Substitutions in a minibinder against ribosomal protein S18-alanine N-acetyltransferase

The starting design is a 65-residue, three-helix minibinder set against ribosomal protein S18-alanine N-acetyltransferase from a Christensenellaceae bacterium. All structures and changes in binding described here are computed, not measured.

Target sequence: MSDYSIRRAKLSDIEAVYAIECAVYNAPWSLDSFEFEIITNPVAHYFVVEYEGSIIAYAGIHVILEEAYITNIAVLPAYRQKGIGTMLLSHVIKHASKLGATYITLEVRTSNAAAISLYKRFGFHIVNMRKNYYQDTGEDAYLMLCDKLPFPDIDFME

Starting binder: MKKLTKKEKKERRKRIKKLIREYLKKQGIDYQDIFRANSPDRPNYEKYSIYFIEIYDIIQKELKQ

This is the structural model for those sequences.
């Protein structure tokens, strides 16, 4: 593992997180939505990956009682396939479990085979499909669930 | 710090969920839908974001009892 580090997102990260969002998605959240999520939303927990002074990835979760929801995991295209998505996913699952979550859900585009494969390796399975969920393309979403907690410590590809 | 039994913690959690559902029902929101609003590609995040503050306040108030 190179000098990639994960830390909690802070106010000064918001513009970098927004830039990642715009590079990865067709219909990004607003800057104001990220400010609310990172600074104000008390159920939200956001993390960034730093590399050489730059923010190159982020992930977020919501935790309410025993329920957690992964809002997003995004990695700049130039940094994909380096295990960063795996590192972020492991981190947010452990954090949700520490906060008392016993299950975690997320939604993912049905066409996103790489993400689906990653989630399955972490114990997520498909439990539903939401038709025409994504506004930009009308694409469907899988709803995926991980309900086997406590989460095993996975040295994924270690 | 108060120490609750496992049974008492479970009953507190059920009470908190009931209060959250009652709050959301008054807002016309089903409990399960609050989690579904949070993808960047979804149009409804901003409709639901303001309710998380009150949900958190409900949780904190009940945890202190």
């Amino acid at each position: 593992m190179s000098d990639y580090s994960i830390r909690r997102a802070k106010l000064s990260d918001i513009e970098a997180v927004y830039a990642i969002e715009c590079a990865v998605y067709n219909a990004p959240w607003s800057l104001d939505s990220f400010e609310f999520e990172i600074i104000t939303n008390p159920v939200a927990h956001y993390f960034v990956v730093e590399y050489e002074g730059s923010i190159i990835a982020y992930a977020g979760i919501h935790v309410i009682l025993e329920e957690a929801y992964i809002t997003n995991i995004a990695v700049l295209p130039a940094y994909r396939q380096k295990g960063i998505g795996t590192m972020l996913l492991s981190h947010v699952i452990k954090h949700a479990s520490k906060l008392g979550a016993t299950y975690i859900t997320l939604e993912v585009r049905t066409s996103n085979a790489a993400a689906i494969s990653l989630y399955k390796r972490f114990g997520f399975h498909i439990v539903n499909m939401r038709k025409n969920y994504y506004q930009d393309t009308g694409e469907d979403a899988y709803l995926m669930l991980c309900d086997k907690l406590p989460f095993p410590d996975i040295d994924f590809m270690e | 710090m108060k120490k609750l039994t496992k049974k008492e913690k479970k009953e507190r959690r059920k009470r908190i969920k009931k209060l959250i559902r009652e709050y959301l029902k008054k807002q016309g929101i089903d409990y399960q839908d609050i989690f579904r609003a949070n993808s960047p590609d979804r149009p409804n995040y901003e409709k639901y974001s303001i309710y998380f503050i009150e949900i958190y306040d409900i949780i904190q108030k009940e945890l202190k009892q």

The binder's first helix lies against the target's Leu65 and Glu66, and its second against His62, Ile64 and Tyr69. The loop that follows reaches the target's Tyr25, Arg109 and Tyr133, while the third helix covers Phe36 and the loop around Pro42. Each round makes substitutions in the incumbent, the best binder so far, and is compared with it.

Round 1. After Arg13→Lys/Arg36→Gln, the binder is predicted to match the incumbent in affinity. Lys13 touches the target's Glu66 but lacks the arginine's salt bridge. Gln36 removes a positive charge beside the target's Arg130, along with a backbone hydrogen bond to Tyr133. These effects may offset one another, and the starting design stays.

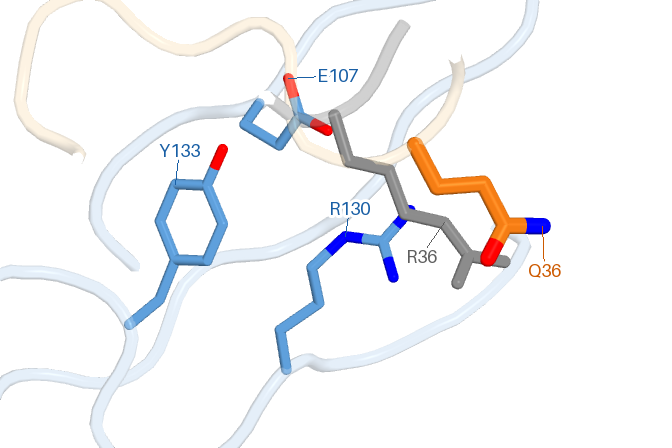
Arg36→Gln near the target's Glu107, Arg130 and Tyr133, with the old side chain gray, the new one orange and target residues blue. Here and below, any dashes link polar atoms that lie close in one sampled model; the text counts only contacts that most of the models share.

Round 2. The model suggests that Ile16→Val/Lys17→Glu leaves affinity lower than before. Both original residues rest on the target's Leu65, and Lys17 forms salt bridges with Glu66 and Glu67. The variant cannot be placed reliably, so its contacts are unknown. Repulsion between Glu17 and those glutamates is a plausible cause, though the shorter valine may contribute.

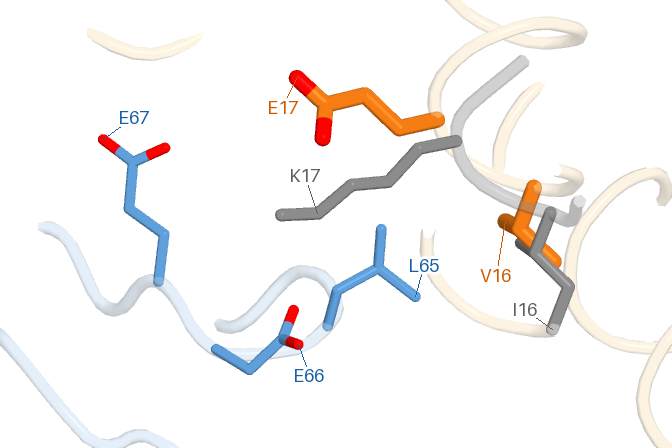
Lys17→Glu and Ile16→Val beside the target's Leu65, Glu66 and Glu67.

Round 3. For the Asp41→Tyr/Tyr45→Asp/Ile55→Tyr variant, the predicted strength of binding shrinks. In the incumbent, Asp41 pairs with the target's Arg109, Tyr45 lies against its Trp29, Ser33 and Glu37, and Ile55 touches its Ile64. Again no dependable pose emerges. Trading a ring that hydrogen-bonds to Glu37 for a like-charged aspartate looks unfavorable, but the substitutions cannot be judged separately.

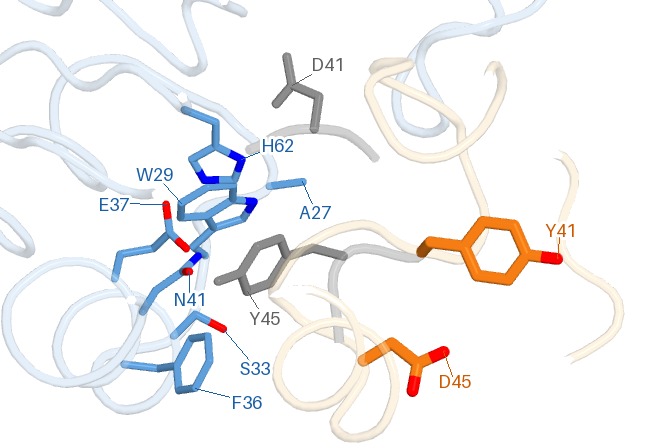
Asp41→Tyr and Tyr45→Asp near the target's Ala27, Trp29 and Glu37, with the variant laid onto the earlier design's pose.

Round 4. With Ile29→Val/Arg36→Gln/Asp41→Asn, modelled affinity is on a par with the incumbent's. Binder position 29 has no consistent contact either way, and Gln36 behaves as in round 1. Asn41 still touches the target's Tyr134, giving up both the salt bridge with Arg109 and the like-charge approach to Asp136, which may be an even exchange.

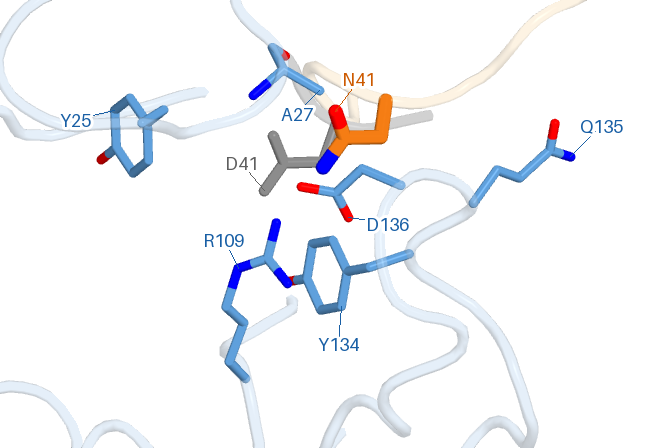
Asp41→Asn among the target's Arg109, Tyr134 and Asp136.

Round 5. The model suggests that Glu46→Lys leaves affinity about where it was. The glutamate hydrogen-bonds to the target's Ser33, whereas the lysine finds no lasting partner. Elsewhere, binder Lys9 reaches the target's Asp155 and binder Ile53 leaves its Phe36. The bond to Ser33 appears dispensable.

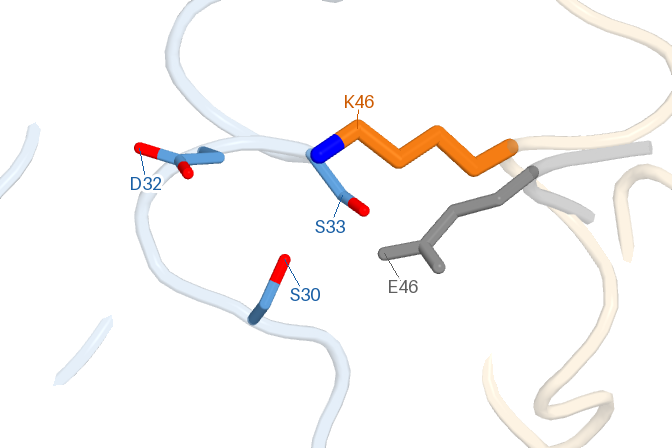
Glu46→Lys near the target's Ser30, Asp32 and Ser33.

Round 6. For the Arg13→Gln/Arg36→Glu/Asn38→Gln variant, predicted binding holds roughly steady. Gln13 replaces the salt bridge to the target's Glu66 with a hydrogen bond, and Glu36 turns the like-charge encounter with its Arg130 into a salt bridge. Gln38 still touches the target's His62 but loses the hydrogen bond to it and the contact with Tyr69. Better charge matching brings no net benefit in this combination.

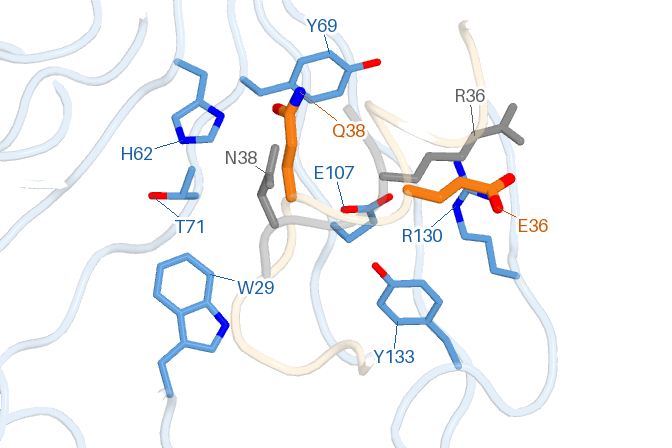
Asn38→Gln and Arg36→Glu near the target's His62, Tyr69 and Arg130.

Round 7. After Asn38→Gln/Phe52→Ile, the binder is expected to lose affinity relative to the incumbent. Asn38 meets the target's His62 and Tyr69, and Phe52 spans its Asn41, Val43, His62 and Ile64. The variant's position on the target is uncertain. Since Gln38 is tolerated in round 6, suspicion falls on Ile52, which may be too small to cover the same surface.

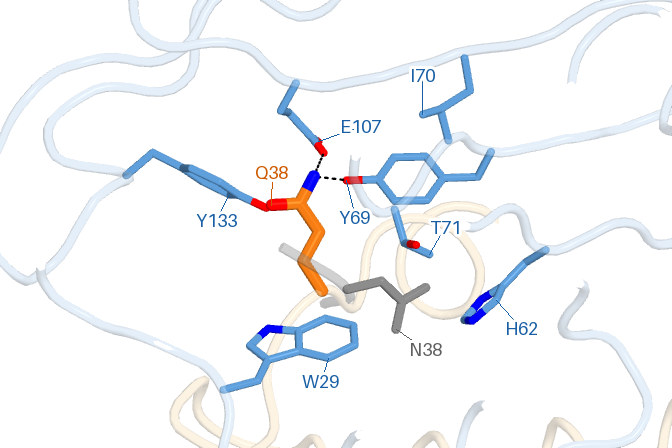
Asn38→Gln near the target's Trp29, His62, Tyr69 and Thr71.

Round 8. The model suggests that Arg42→Asn leaves affinity essentially unchanged. The arginine forms a salt bridge with the target's Glu107 and hydrogen bonds with Tyr69 and Tyr133, while the asparagine only grazes Trp29 and Tyr133. New hydrogen bonds from binder Pro40 and Glu46, to the target's Trp29 and Ser30 respectively, may compensate. The starting design remains the incumbent.

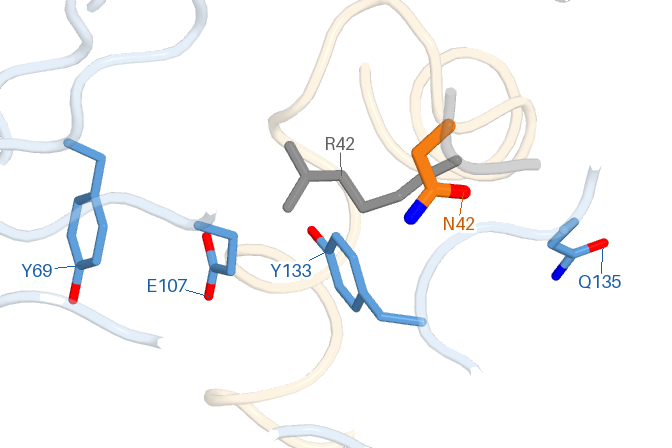
Arg42→Asn near the target's Tyr69, Glu107 and Tyr133.

Round 9. For the Phe35→Gln/Asn38→Leu variant, the predicted strength of binding grows. Phe35 lies on the target's Ile64, Glu67 and Tyr69; Gln35 instead hydrogen-bonds to Glu67, and binder Tyr31 picks up Ile64. Leu38 gives up the hydrogen bond to the target's His62 but rests against His62, Tyr69 and Thr71. An amide suits an acidic neighbor and leucine suits ring faces, though neither substitution can be credited alone. Both are carried forward.

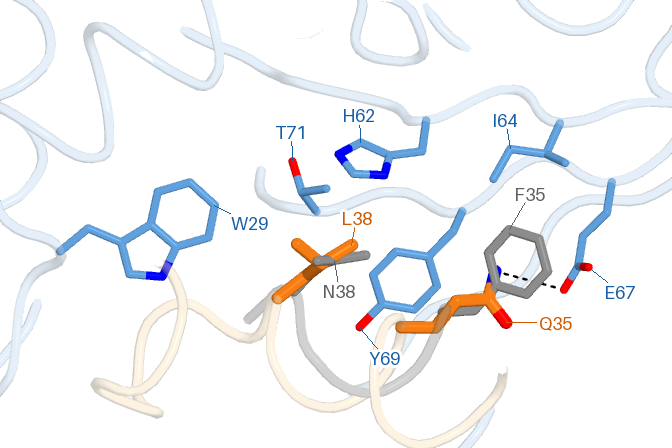
Asn38→Leu and Phe35→Gln against the target's His62, Glu67, Tyr69 and Thr71.

Round 10. After Ser39→Met, the binder is predicted to stay level with the new incumbent. Methionine keeps the contact with the target's Tyr133, while the backbone hydrogen bond to Trp29 disappears. The site seems to accept a longer, nonpolar side chain without rewarding it.

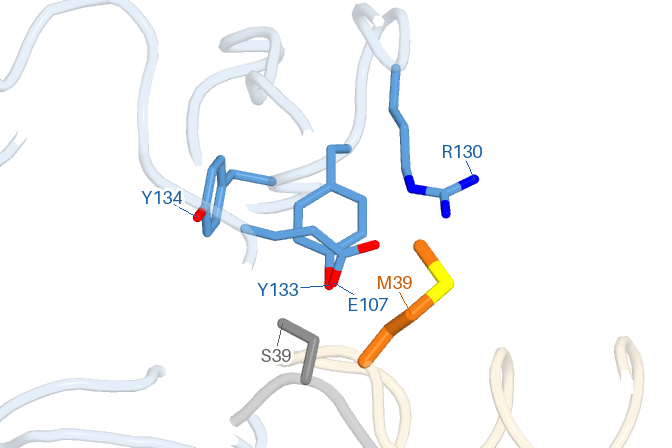
Ser39→Met near the target's Glu107, Tyr133 and Tyr134.

Round 11. The model suggests that Arg36→Gln on its own leaves affinity much as before. Glutamine stays against the target's Tyr133, shedding both the backbone hydrogen bond to it and the like charge near Arg130. As in earlier rounds, charge at this binder position seems to matter little. The substitution is not retained.

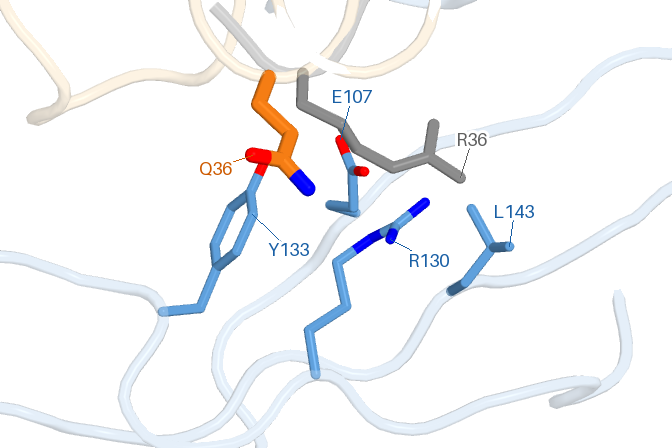
Arg36→Gln near the target's Arg130, Tyr133 and Leu143.

Round 12. For Arg13→Asn, computed binding strengthens. In this incumbent, Arg13 only rests on the target's Leu65. Asn13 keeps that contact and hydrogen-bonds to Glu66, and binder Lys17 recovers a salt bridge with the target's Glu67 that lapsed in round 9. Gln13 also bonds to Glu66 in round 6 without a net gain, so the short side chain or the altered surroundings may matter. Asn13 joins the incumbent.

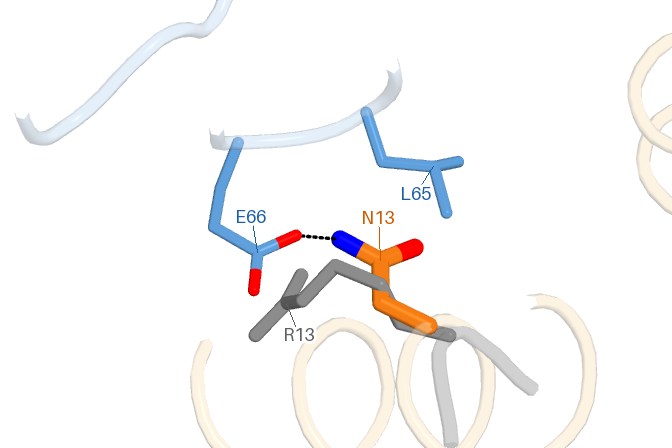
Arg13→Asn beside the target's Leu65 and Glu66.

Round 13. After Leu38→Phe/Pro40→Phe/Asp41→Glu, the binder shows a predicted loss in affinity. Phe38 exchanges the target's Tyr69 for Trp29, Phe40 leaves Tyr25 for Ile73 and a backbone hydrogen bond with Thr71, and Glu41 keeps the salt bridge to Arg109. Binder Ser39 and Tyr45 lose their hydrogen bonds to the target's Trp29 and Glu37. Added bulk and the loss of a rigid proline may displace the loop.

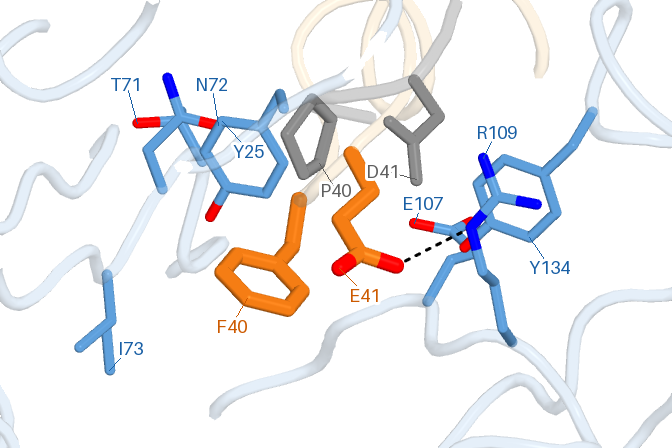
Pro40→Phe and Asp41→Glu near the target's Tyr25, Asn72 and Arg109, with the old binder laid onto the new pose.

Round 14. The model suggests that Arg36→Gln/Leu38→Ser leaves affinity near the incumbent's. Gln36 touches the target's Tyr133 as the arginine does, but Ser38 only brushes His62, Tyr69 and Thr71. Binder Gln35 and Pro43 gain contacts with the target's Tyr69 and Gln135, perhaps making up the difference. Leu38 stays, although its packing appears not to be essential.

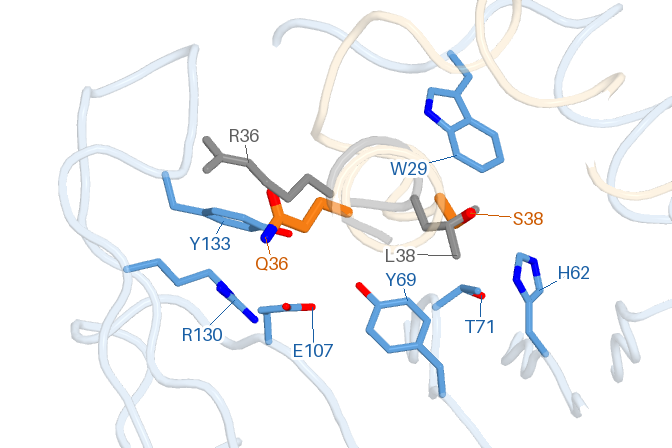
Leu38→Ser and Arg36→Gln near the target's His62, Tyr69 and Tyr133.

Round 15. For the Lys17→Arg/Arg36→Gln/Arg42→Gln variant, the predicted strength of binding rises. Arg17 keeps the salt bridges with the target's Glu66 and Glu67 and adds a hydrogen bond to the Ile64 backbone. Where both old arginines merely touch the target's Tyr133, Gln36 bonds to its backbone and Gln42 to the backbones of Tyr133 and Gln135. Binder Ser39 also gains hydrogen bonds to the target's Tyr69 and Tyr133, and binder Asp41 to its Ala27 backbone. This polar network may explain the gain, which Gln36 alone does not deliver in round 11. All three substitutions are carried forward.

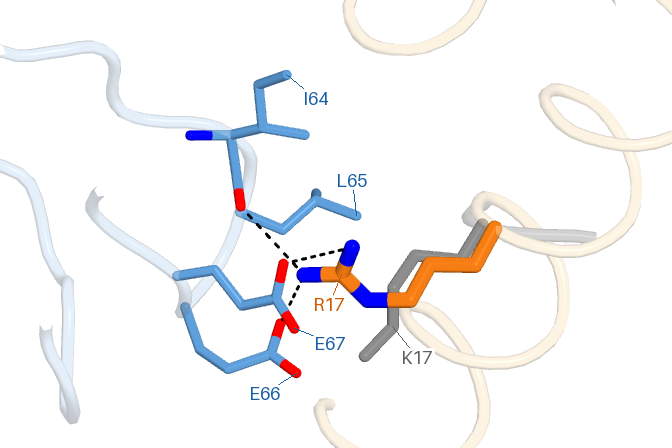
Lys17→Arg beside the target's Ile64, Leu65, Glu66 and Glu67.

Round 16. After Gln32→Glu/Gln36→Glu/Asp41→Val, the binder is expected to suffer a large loss in affinity. Position 32 loses a marginal contact with the target's Arg130, while Glu36 forms a salt bridge there. Val41 touches the target's Tyr25, Pro28 and Tyr134 but forfeits the Arg109 salt bridge and the hydrogen bonds to the Asn26 and Ala27 backbone. Binder Ser39 also loses its bonds to the target's Tyr69 and Tyr133. Given that Glu36 and Asn41 are tolerated earlier, lost polarity at binder position 41 is a likely, though untested, cause.

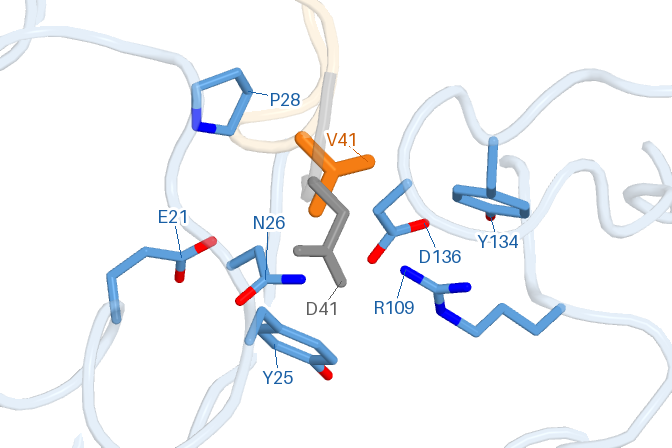
Asp41→Val among the target's Tyr25, Asn26, Pro28 and Arg109.

The best design is that of round 15, carrying Arg13→Asn/Lys17→Arg/Phe35→Gln/Arg36→Gln/Asn38→Leu/Arg42→Gln. It is predicted to bind far better than the starting design, with a confidently modelled interface.

Final binder: MKKLTKKEKKERNKRIRKLIREYLKKQGIDYQDIQQALSPDQPNYEKYSIYFIEIYDIIQKELKQ

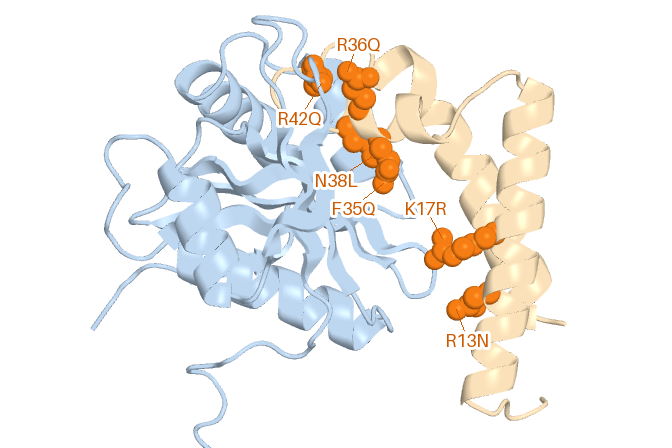
The final complex, with the target pale blue, the binder pale orange and side chains that differ from the start as orange spheres.

At the target's Leu65, Glu66 and Glu67, the predictions favor a short amide at binder position 13, isoleucine at 16 and a positive side chain at 17. Along the target's Tyr133 to Gln135, they favor glutamines at binder positions 36 and 42 that bond to the backbone, although that evidence comes from a combined change. Binder position 41, facing the target's Arg109, fares best when small and polar, next to proline at 40.

The favored design also keeps aromatic rings on the third helix: Tyr45 against the target's Trp29 and Glu37, and Phe52 against its Val43, His62 and Ile64. Leucine at binder position 38, paired with glutamine at 35, suits the target's His62 and Tyr69, but serine also serves, and binder positions 36, 39 and 46 tolerate variety. On the evidence of combined substitutions, the predictions argue against acidic residues at binder positions 17 and 45, a smaller side chain at 52, bulky rings at 38 and 40, and valine or tyrosine at 41.